# Interface swaps in a minibinder against an AraC-type domain

The target is a bacterial AraC-type arabinose-binding/dimerisation domain-containing protein.

Target sequence: MSDDVGYDPTKPLGNIGDEIVFENEHVRVWGLSLDPGERQPWHRHDLPYIVVPLTDGDNEMIFSDGRRKPTKETPGTALWREPGIPHELINRSGWRYRNILVELKLPGFSKS

Starting binder sequence: MTEEELRIALSAIAKALRSPDREDLEELIRGVEELMEDQIEKHGFNRERFRKYEEELRRLMKKF

Predicted complex (target, then binder):
């Protein structure tokens, strides 16, 4: 069914968080807040990053290839992630989910 | 972000930094040190609550 519209490659991707908390030549740190049922719109990570949950989380990732993956998040953990395909994130819990996301600026990879 | 949220993040990141096989660890350590200083100064957080994270980050940096 198409109540879940799916990824539209003709539309621009959104940001990987709500706001930039801090940025320098090494990292860009995003903050994210999702109220219950709220969706982080389709986005893609083009850099390696760390996800750092600040609350418990009960979320669902939906990928551009149609896969759905429930996730549970725990504050006090930090999860290494690699660049990947577009996805969105939905807060499936009854409480506000918060995290930060630390993107790594890798000058060795962007050097020519 | 609040003082407690920064503490949670630094504690979690410090644990993740003990995985030695990442080529990007140095960049993360340098970025996180500056994040910590920026947030403490910007919001007037208690520096003593963060001294142990500063020491841990510097200790981890000795590997590079």
């Amino acid at each position: 069914m198409s109540d879940d519209v799916g990824y539209d490659p003709t539309k621009p991707l959104g940001n990987i968080g709500d706001e930039i908390v801090f940025e320098n030549e090494h990292v860009r740190v995003w903050g994210l807040s999702l109220d219950p049922g709220e969706r982080q719109p389709w986005h893609r990570h083009d850099l390696p990053y760390i996800v750092v949950p600040l609350t418990d989380g009960d979320n669902e990732m939906i990928f551009s290839d149609g896969r759905r993956k429930p996730t549970k998040e725990t504050p006090g953990t930090a999860l290494w992630r690699e660049p990947g395909i577009p996805h969105e994130l939905i807060n499936r819990s009854g409480w506000r989910y918060r995290n930060i996301l630390v993107e790594l600026k890798l000058p060795g990879f962007s050097k020519s | 972000m609040t003082e407690e949220e920064l503490r949670i993040a630094l504690s979690a990141i410090a644990k993740a930094l003990r995985s030695p096989d990442r080529e990007d660890l140095e960049e993360l350590i340098r970025g996180v040190e500056e994040l910590m200083e920026d947030q403490i100064e910007k919001h007037g957080f208690n520096r003593e609550r963060f001294r142990k994270y500063e020491e841990e980050l510097r200790r981890l940096m000795k590997k590079f």

All structures and binding effects described here are inferred by computation, not observed experimentally.

## Helices 1 and 2 against the target's strands

The first step is p.Ala9Val/p.Ala16Lys, in helix 1. Binder Ala9 only grazes target Val52, Leu54 and Ile100, as binder Ala16 does target Ala78 and Trp80. The resulting complex is predicted to be tighter than with the starting binder. Val9 rests against target Val52 and Ile100, while Lys16 lies along target Ala78 and Trp80 and hydrogen-bonds to the Ala78 backbone. Either longer side chain may help by filling vacant space. This variant becomes the parent sequence, the best so far and the basis for further swaps.

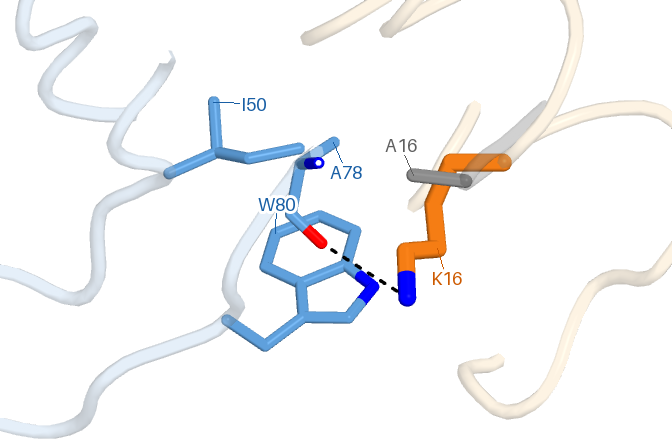
The p.Ala16Lys swap, with the old side chain gray, the new one orange, and target Ile50, Ala78 and Trp80 blue. Throughout, dashed lines are the polar contacts of just the one model drawn; a bond that most other predictions lack is treated as absent in the text.

In p.Arg7Met/p.Asp24Thr, binder Arg7 has no steady target contact, and Asp24 meets target Leu106. Introduced into the binder, the pair gives an improved predicted affinity and is carried forward. Met7 makes no lasting contact and Thr24 scarcely reaches Leu106, but binder Ile13 now engages target Val102, and binder Lys16 and Leu17 engage target Ile50. The benefit may therefore be indirect, through a reseating of helix 1.

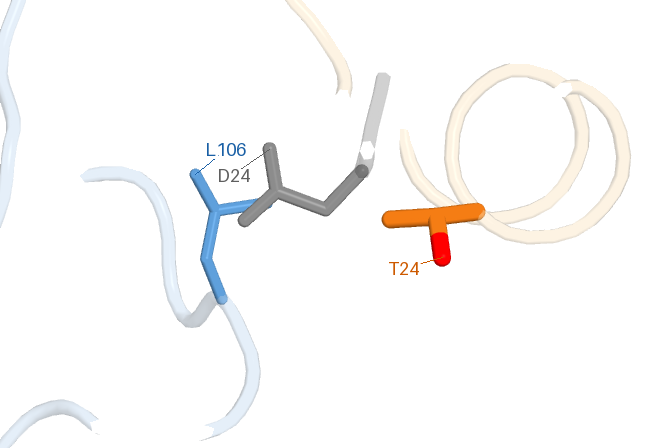
The p.Asp24Thr swap near target Leu106, with the old binder laid onto the new pose.

## Helix 1 near target Ile50 and Ala78

The step p.Lys16Leu/p.Leu25Ala replaces a lysine lying against target Ile50 and Ala78 and a leucine with no steady target partner. With the parent sequence as the baseline, it greatly lowers computed affinity and is discarded. Leu16 keeps both contacts and adds target Trp80, yet binder Ile13 and Leu17 lose their packing. Leucine may seat the helix less favorably than lysine.

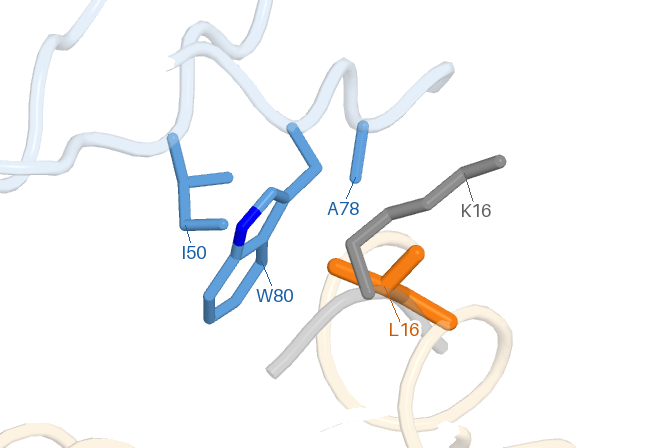
The p.Lys16Leu swap beside target Ile50, Ala78 and Trp80.

Next, p.Lys16Met/p.Asp38Glu alters the same lysine and binder Asp38, which touches target Phe22. Following these swaps, the binder is expected to bind far less tightly. Glu38 still meets Phe22, while Met16 trades target Ala78 for Trp80, and binder Ile13 and Leu17 again lose contacts. Methionine is similarly long but uncharged, which suggests a role for the lysine's amino group.

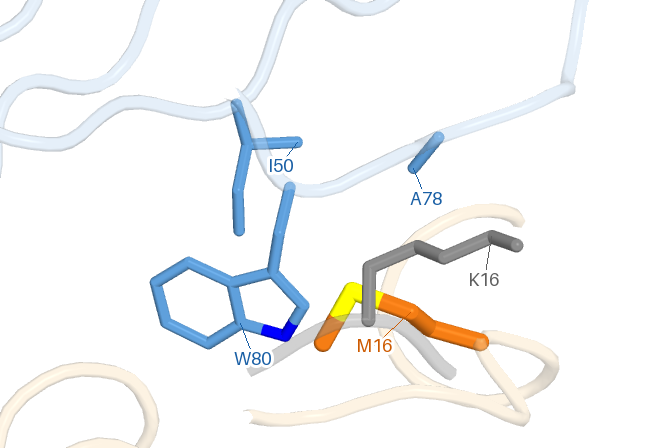
The p.Lys16Met swap beside target Ile50, Ala78 and Trp80.

In p.Val9Phe/p.Lys16Val, the lysine changes together with binder Val9, which sits on target Ile100. Should the pair be adopted, the target is predicted to be held far more weakly. Phe9 spreads over target Val52, Ile100 and Val102, but Val16 reaches only target Trp80, and binder Ala12, Ile13 and Leu17 all lose contacts. The large ring, the shorter residue at 16, or both may unseat their neighbors.

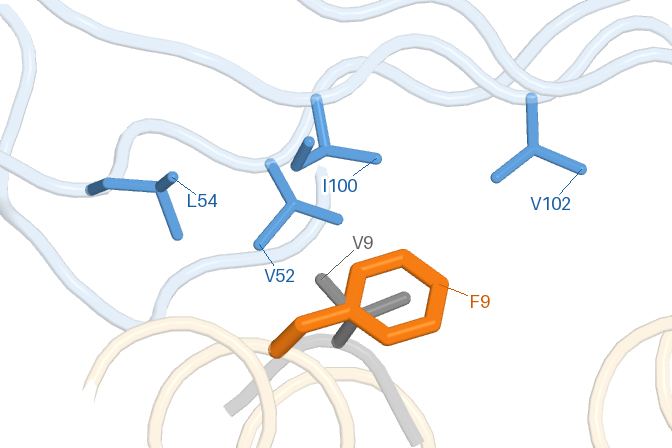
The p.Val9Phe swap among target Val52, Leu54, Ile100 and Val102.

## The binder loop and its flanking helices

The step p.Leu17Val/p.Asp38Ile changes a loop leucine resting on target Ile50 and Leu104, and the aspartate beside target Phe22. It leaves the binder's modelled hold looser than that of the parent sequence. Ile38 retains Phe22, whereas Val17 only brushes target Ile50, Trp80 and Leu104. Valine is probably too short for this hydrophobic patch.

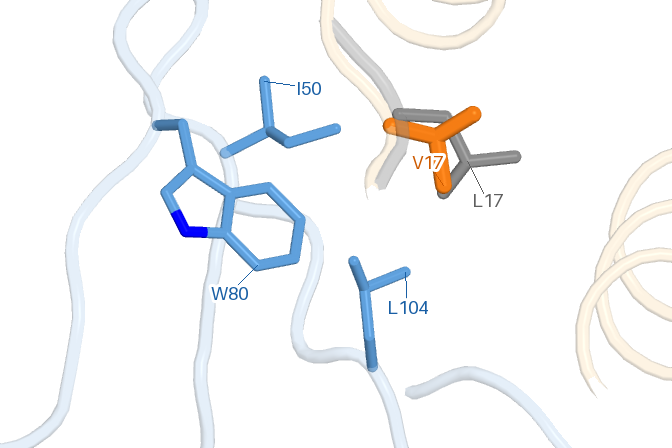
The p.Leu17Val swap near target Ile50, Trp80 and Leu104.

In p.Val9Met/p.Gly31Trp, the valine on target Ile100 changes along with binder Gly31, whose backbone hydrogen-bonds to target Asn24. The complex is predicted to be far looser than with the parent sequence. No reliable binding arrangement emerges, so contacts cannot explain the loss. One possibility is that tryptophan cannot fit where helix 2 approaches the target so closely.

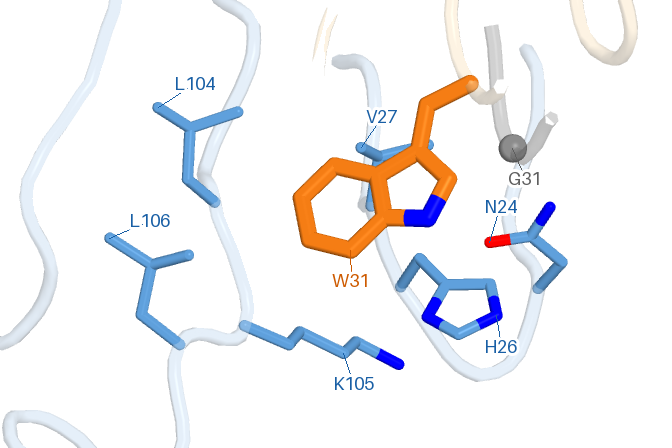
The p.Gly31Trp swap with target Asn24, His26, Val27 and Leu104 to Leu106.

The pair p.Leu17Ala/p.Glu27Val replaces the leucine on target Ile50 and Leu104 and a glutamate against target His26. Once introduced, it gives a compromised predicted affinity. Val27 keeps His26 and adds target Leu104 and Leu106, but Ala17 hardly reaches the target, and binder Lys16 loses its packing. The new contacts apparently fail to offset the shortening at position 17.

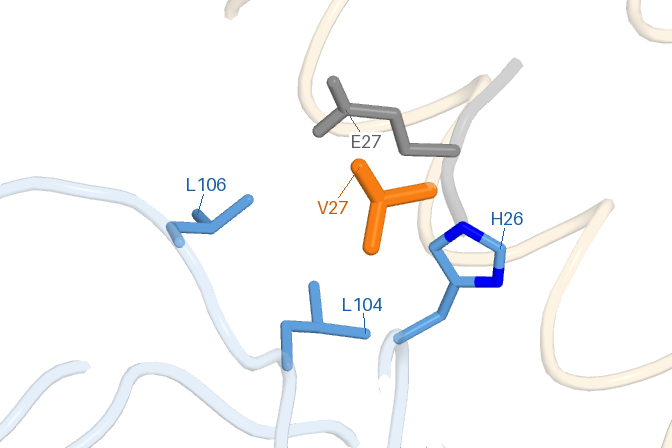
The p.Glu27Val swap near target His26, Leu104 and Leu106, with the old binder laid onto the new pose.

In p.Arg18Ile/p.Lys42Gln, binder Arg18 lies against target Trp80, and binder Lys42 skims target Val21. Relative to the parent sequence, the step lowers computed affinity. Ile18 still meets Trp80, Gln42 has no steady partner, and binder Leu17 loses target Ile50. Arginine may suit the indole better, since its flat, cationic end can associate with aromatic rings.

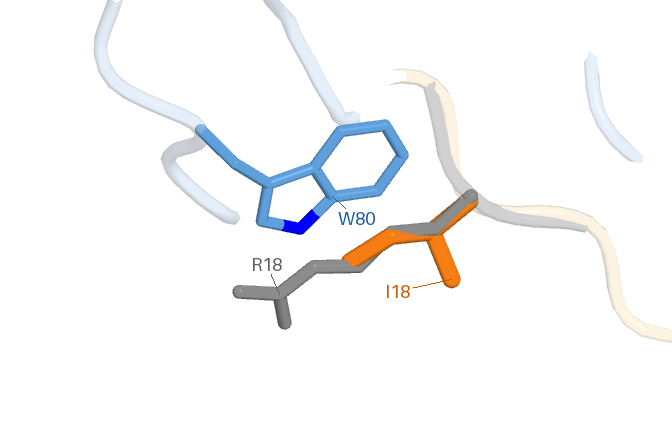
The p.Arg18Ile swap beside target Trp80.

The step p.Glu5Ile/p.Arg18Met changes that arginine and binder Glu5, which touches target Leu54 and forms a salt bridge with target Arg98. Afterward, the binder is expected to bind much less tightly. Ile5 contacts target Leu54 and Ile100 but cannot pair with a charge, and Met18 only grazes target Trp80. Both losses plausibly contribute.

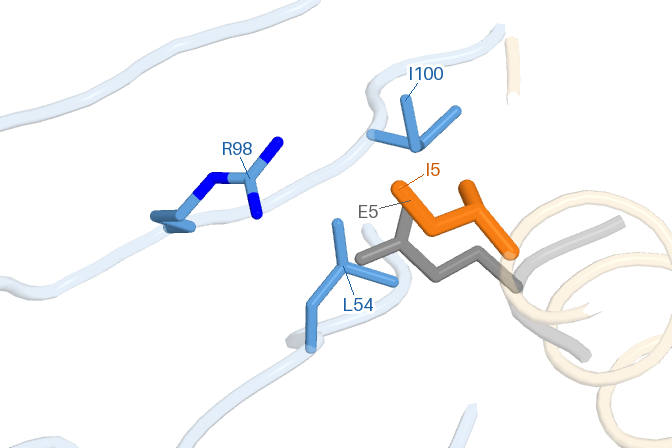
The p.Glu5Ile swap among target Leu54, Arg98 and Ile100.

## The middle of the two contact helices

In p.Leu28Trp/p.Gly31Tyr, the outgoing leucine rests on target Leu104 and Leu106, and the glycine hydrogen-bonds to target Asn24. Should these swaps be adopted, the target is expected to be held much more weakly. Trp28 meets target Trp80 and Leu104, and Tyr31 meets target His26 and Val27, but the binder shifts and its Ile13, Lys16 and Leu17 lose contacts. The added bulk likely pushes it out of position.

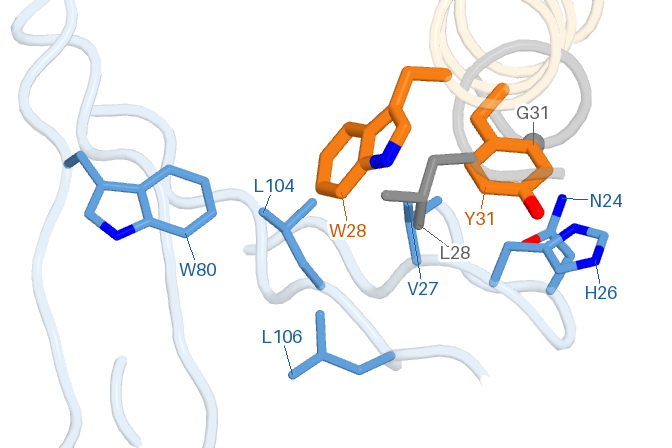
The p.Leu28Trp/p.Gly31Tyr swaps with target Asn24, His26, Val27, Trp80, Leu104 and Leu106.

The step p.Val9Ala/p.Arg18Ser shortens the side chains facing target Ile100 and Trp80, respectively. It leaves the predicted hold far looser than the parent sequence's. Ala9 barely reaches target Val52 and Ile100, Ser18 has no lasting contact, and packing along helix 1 rearranges. Both residues seem too small, although their effects cannot be separated.

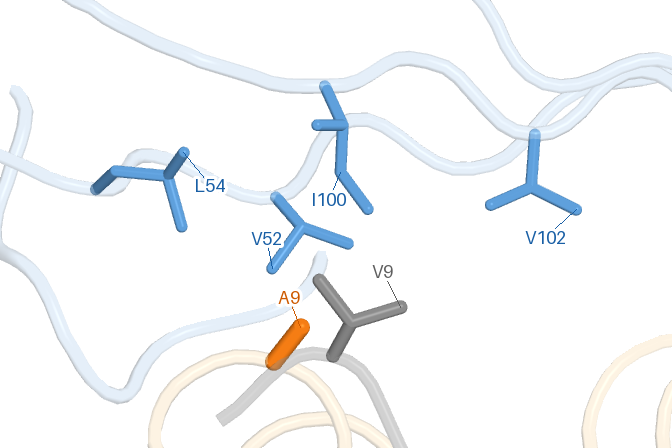
The p.Val9Ala swap among target Val52, Leu54, Ile100 and Val102.

With p.Gly31His/p.Glu34His, both outgoing residues hydrogen-bond to target Asn24. The modelled complex is likely much looser than with the parent sequence. His31 lies against target His26 and Val27, His34 merely skims target Phe22 and Asn24, and binder Ile13 and Lys16 lose packing. Lost hydrogen bonds and crowding at position 31 are both plausible causes.

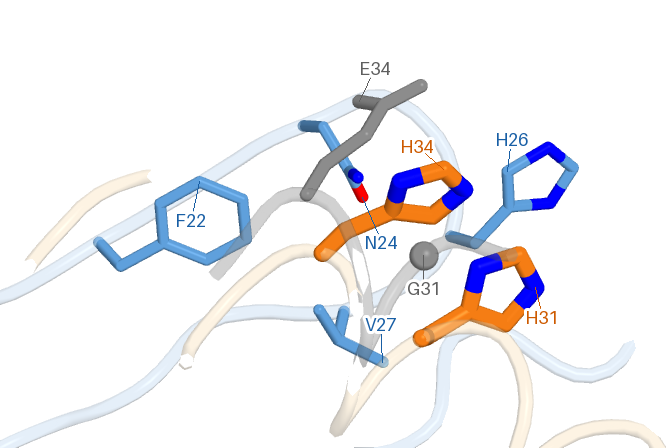
The p.Gly31His/p.Glu34His swaps near target Phe22, Asn24, His26 and Val27.

In p.Ile13Leu/p.Lys63Ser, binder Ile13 sits on target Val102, while Lys63, in helix 3, has no steady target contact. Introduced together, the swaps compromise predicted affinity. Leu13 keeps Val102 and adds target Ile50, and Ser63 remains unengaged, so the contacts do not explain the decline.

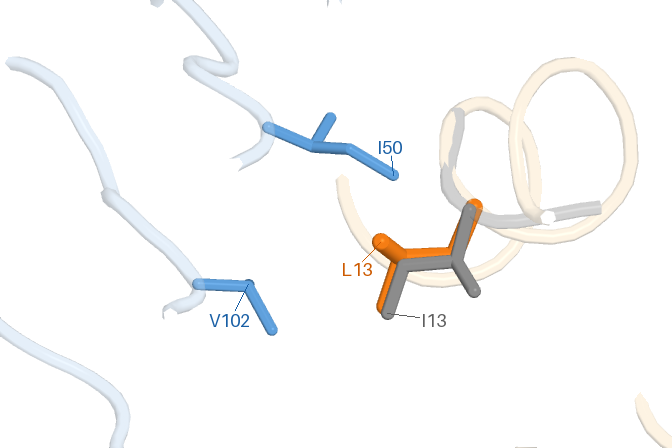
The p.Ile13Leu swap beside target Ile50 and Val102.

## Target Phe22 and the contacts of helix 1

The step p.Glu5Pro/p.Leu35His replaces the glutamate paired with target Arg98 and a leucine set against target Phe22 and Val29. Against the parent sequence, it sharply lowers computed affinity. The binder cannot be placed with confidence, so any explanation is tentative. Proline removes the charge and may disturb helix 1, while histidine brings polarity to a hydrophobic site.

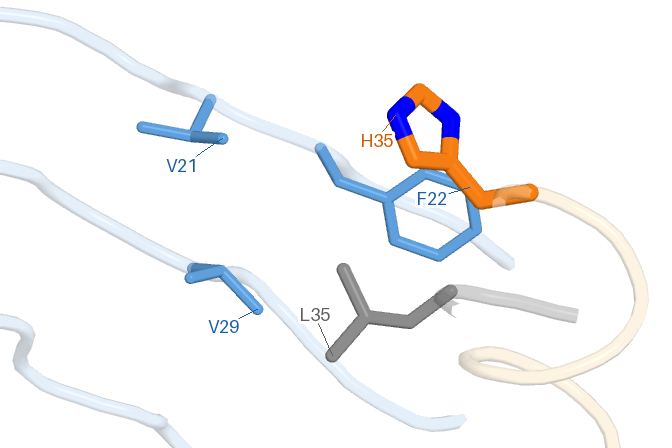
The p.Leu35His swap near target Val21, Phe22 and Val29, with the variant laid onto the earlier design's pose.

In p.Glu34Leu/p.Asp38Ile, binder Glu34 hydrogen-bonds to target Asn24 and binder Asp38 touches target Phe22. Following the swaps, the binder is predicted to bind far less tightly, and its placement is uncertain. Because Ile38 accompanies a milder decline when paired with Val17, suspicion falls on Leu34, whose side chain cannot hydrogen-bond.

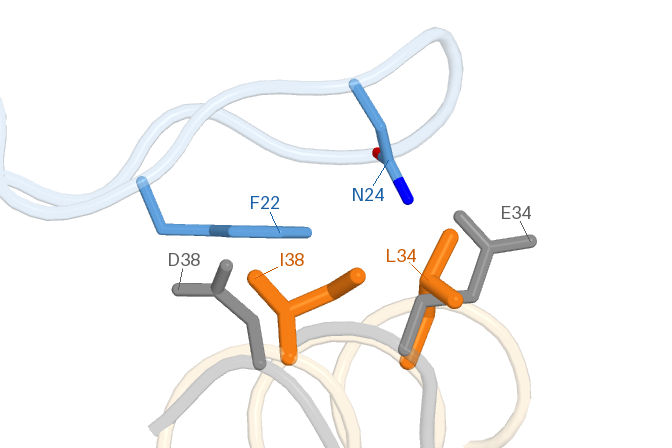
The p.Glu34Leu/p.Asp38Ile swaps near target Phe22 and Asn24.

The step p.Lys16Met/p.Asp38Asn changes the lysine on target Ile50 and Ala78 and the aspartate on target Phe22. Should it be adopted, the target is predicted to be held far more weakly. Both new residues keep those contacts, yet binder Ile13 loses target Val102 and binder Leu17 loses target Ile50 and Leu104. Such losses recur with every replacement of Lys16, which implicates that position.

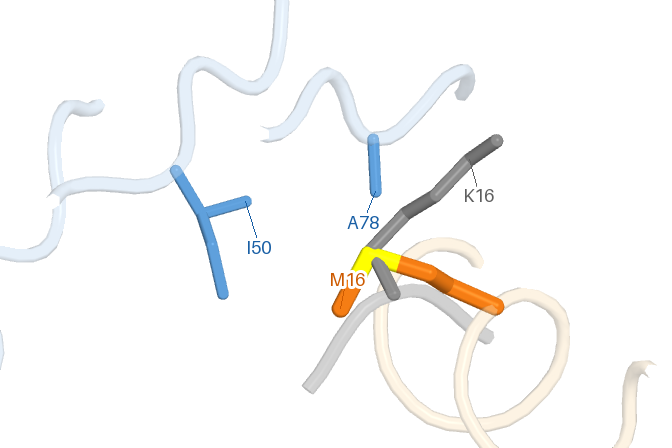
The p.Lys16Met swap beside target Ile50 and Ala78.

## The interface as a whole

The best design is the parent sequence from the second step, p.Arg7Met/p.Ala9Val/p.Ala16Lys/p.Asp24Thr. Its interface is confidently modelled, and it is predicted to bind far better than the starting binder.

Final sequence: MTEEELMIVLSAIAKKLRSPDRETLEELIRGVEELMEDQIEKHGFNRERFRKYEEELRRLMKKF

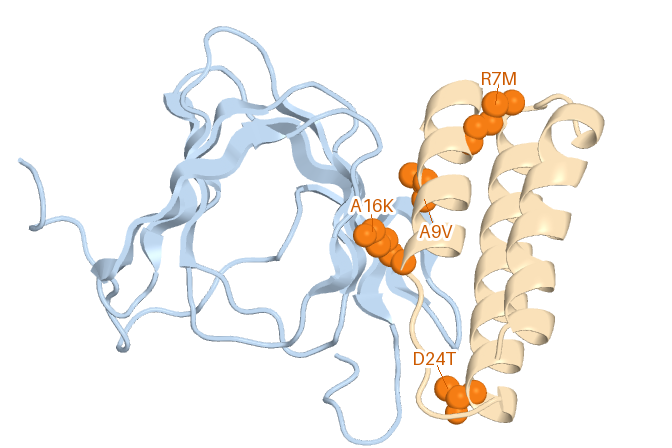
The whole final complex, with the target pale blue, the binder pale orange, and side chains that differ from the start as orange spheres.

Because every swap comes paired with another, preferences at single positions remain inferences. The predictions favor a binder with an aliphatic core of modest size: Val9 on target Ile100, Ala12 on target Val52, Ile13 on target Val102, Leu17 on target Ile50 and Leu104, Leu28 on target Leu104 and Leu106, and Leu35 on target Phe22 and Val29.

Around this core, they favor binder Glu5 opposite target Arg98, Lys16 along target Ile50 and Ala78, and Arg18 against target Trp80. Target Asn24 appears best served by glycine at binder position 31 and a hydrogen-bonding glutamate at 34. Binder Glu27 and Asp38 meet target His26 and Phe22, although other side chains also preserve these contacts.

The predictions disfavor bulk at binder position 31, uncharged replacements at 5, 16, 18 and 34, and shorter side chains at 9 and 17. Added local contact is a poor guide, since it often comes at the expense of packing by binder Ile13 and Leu17.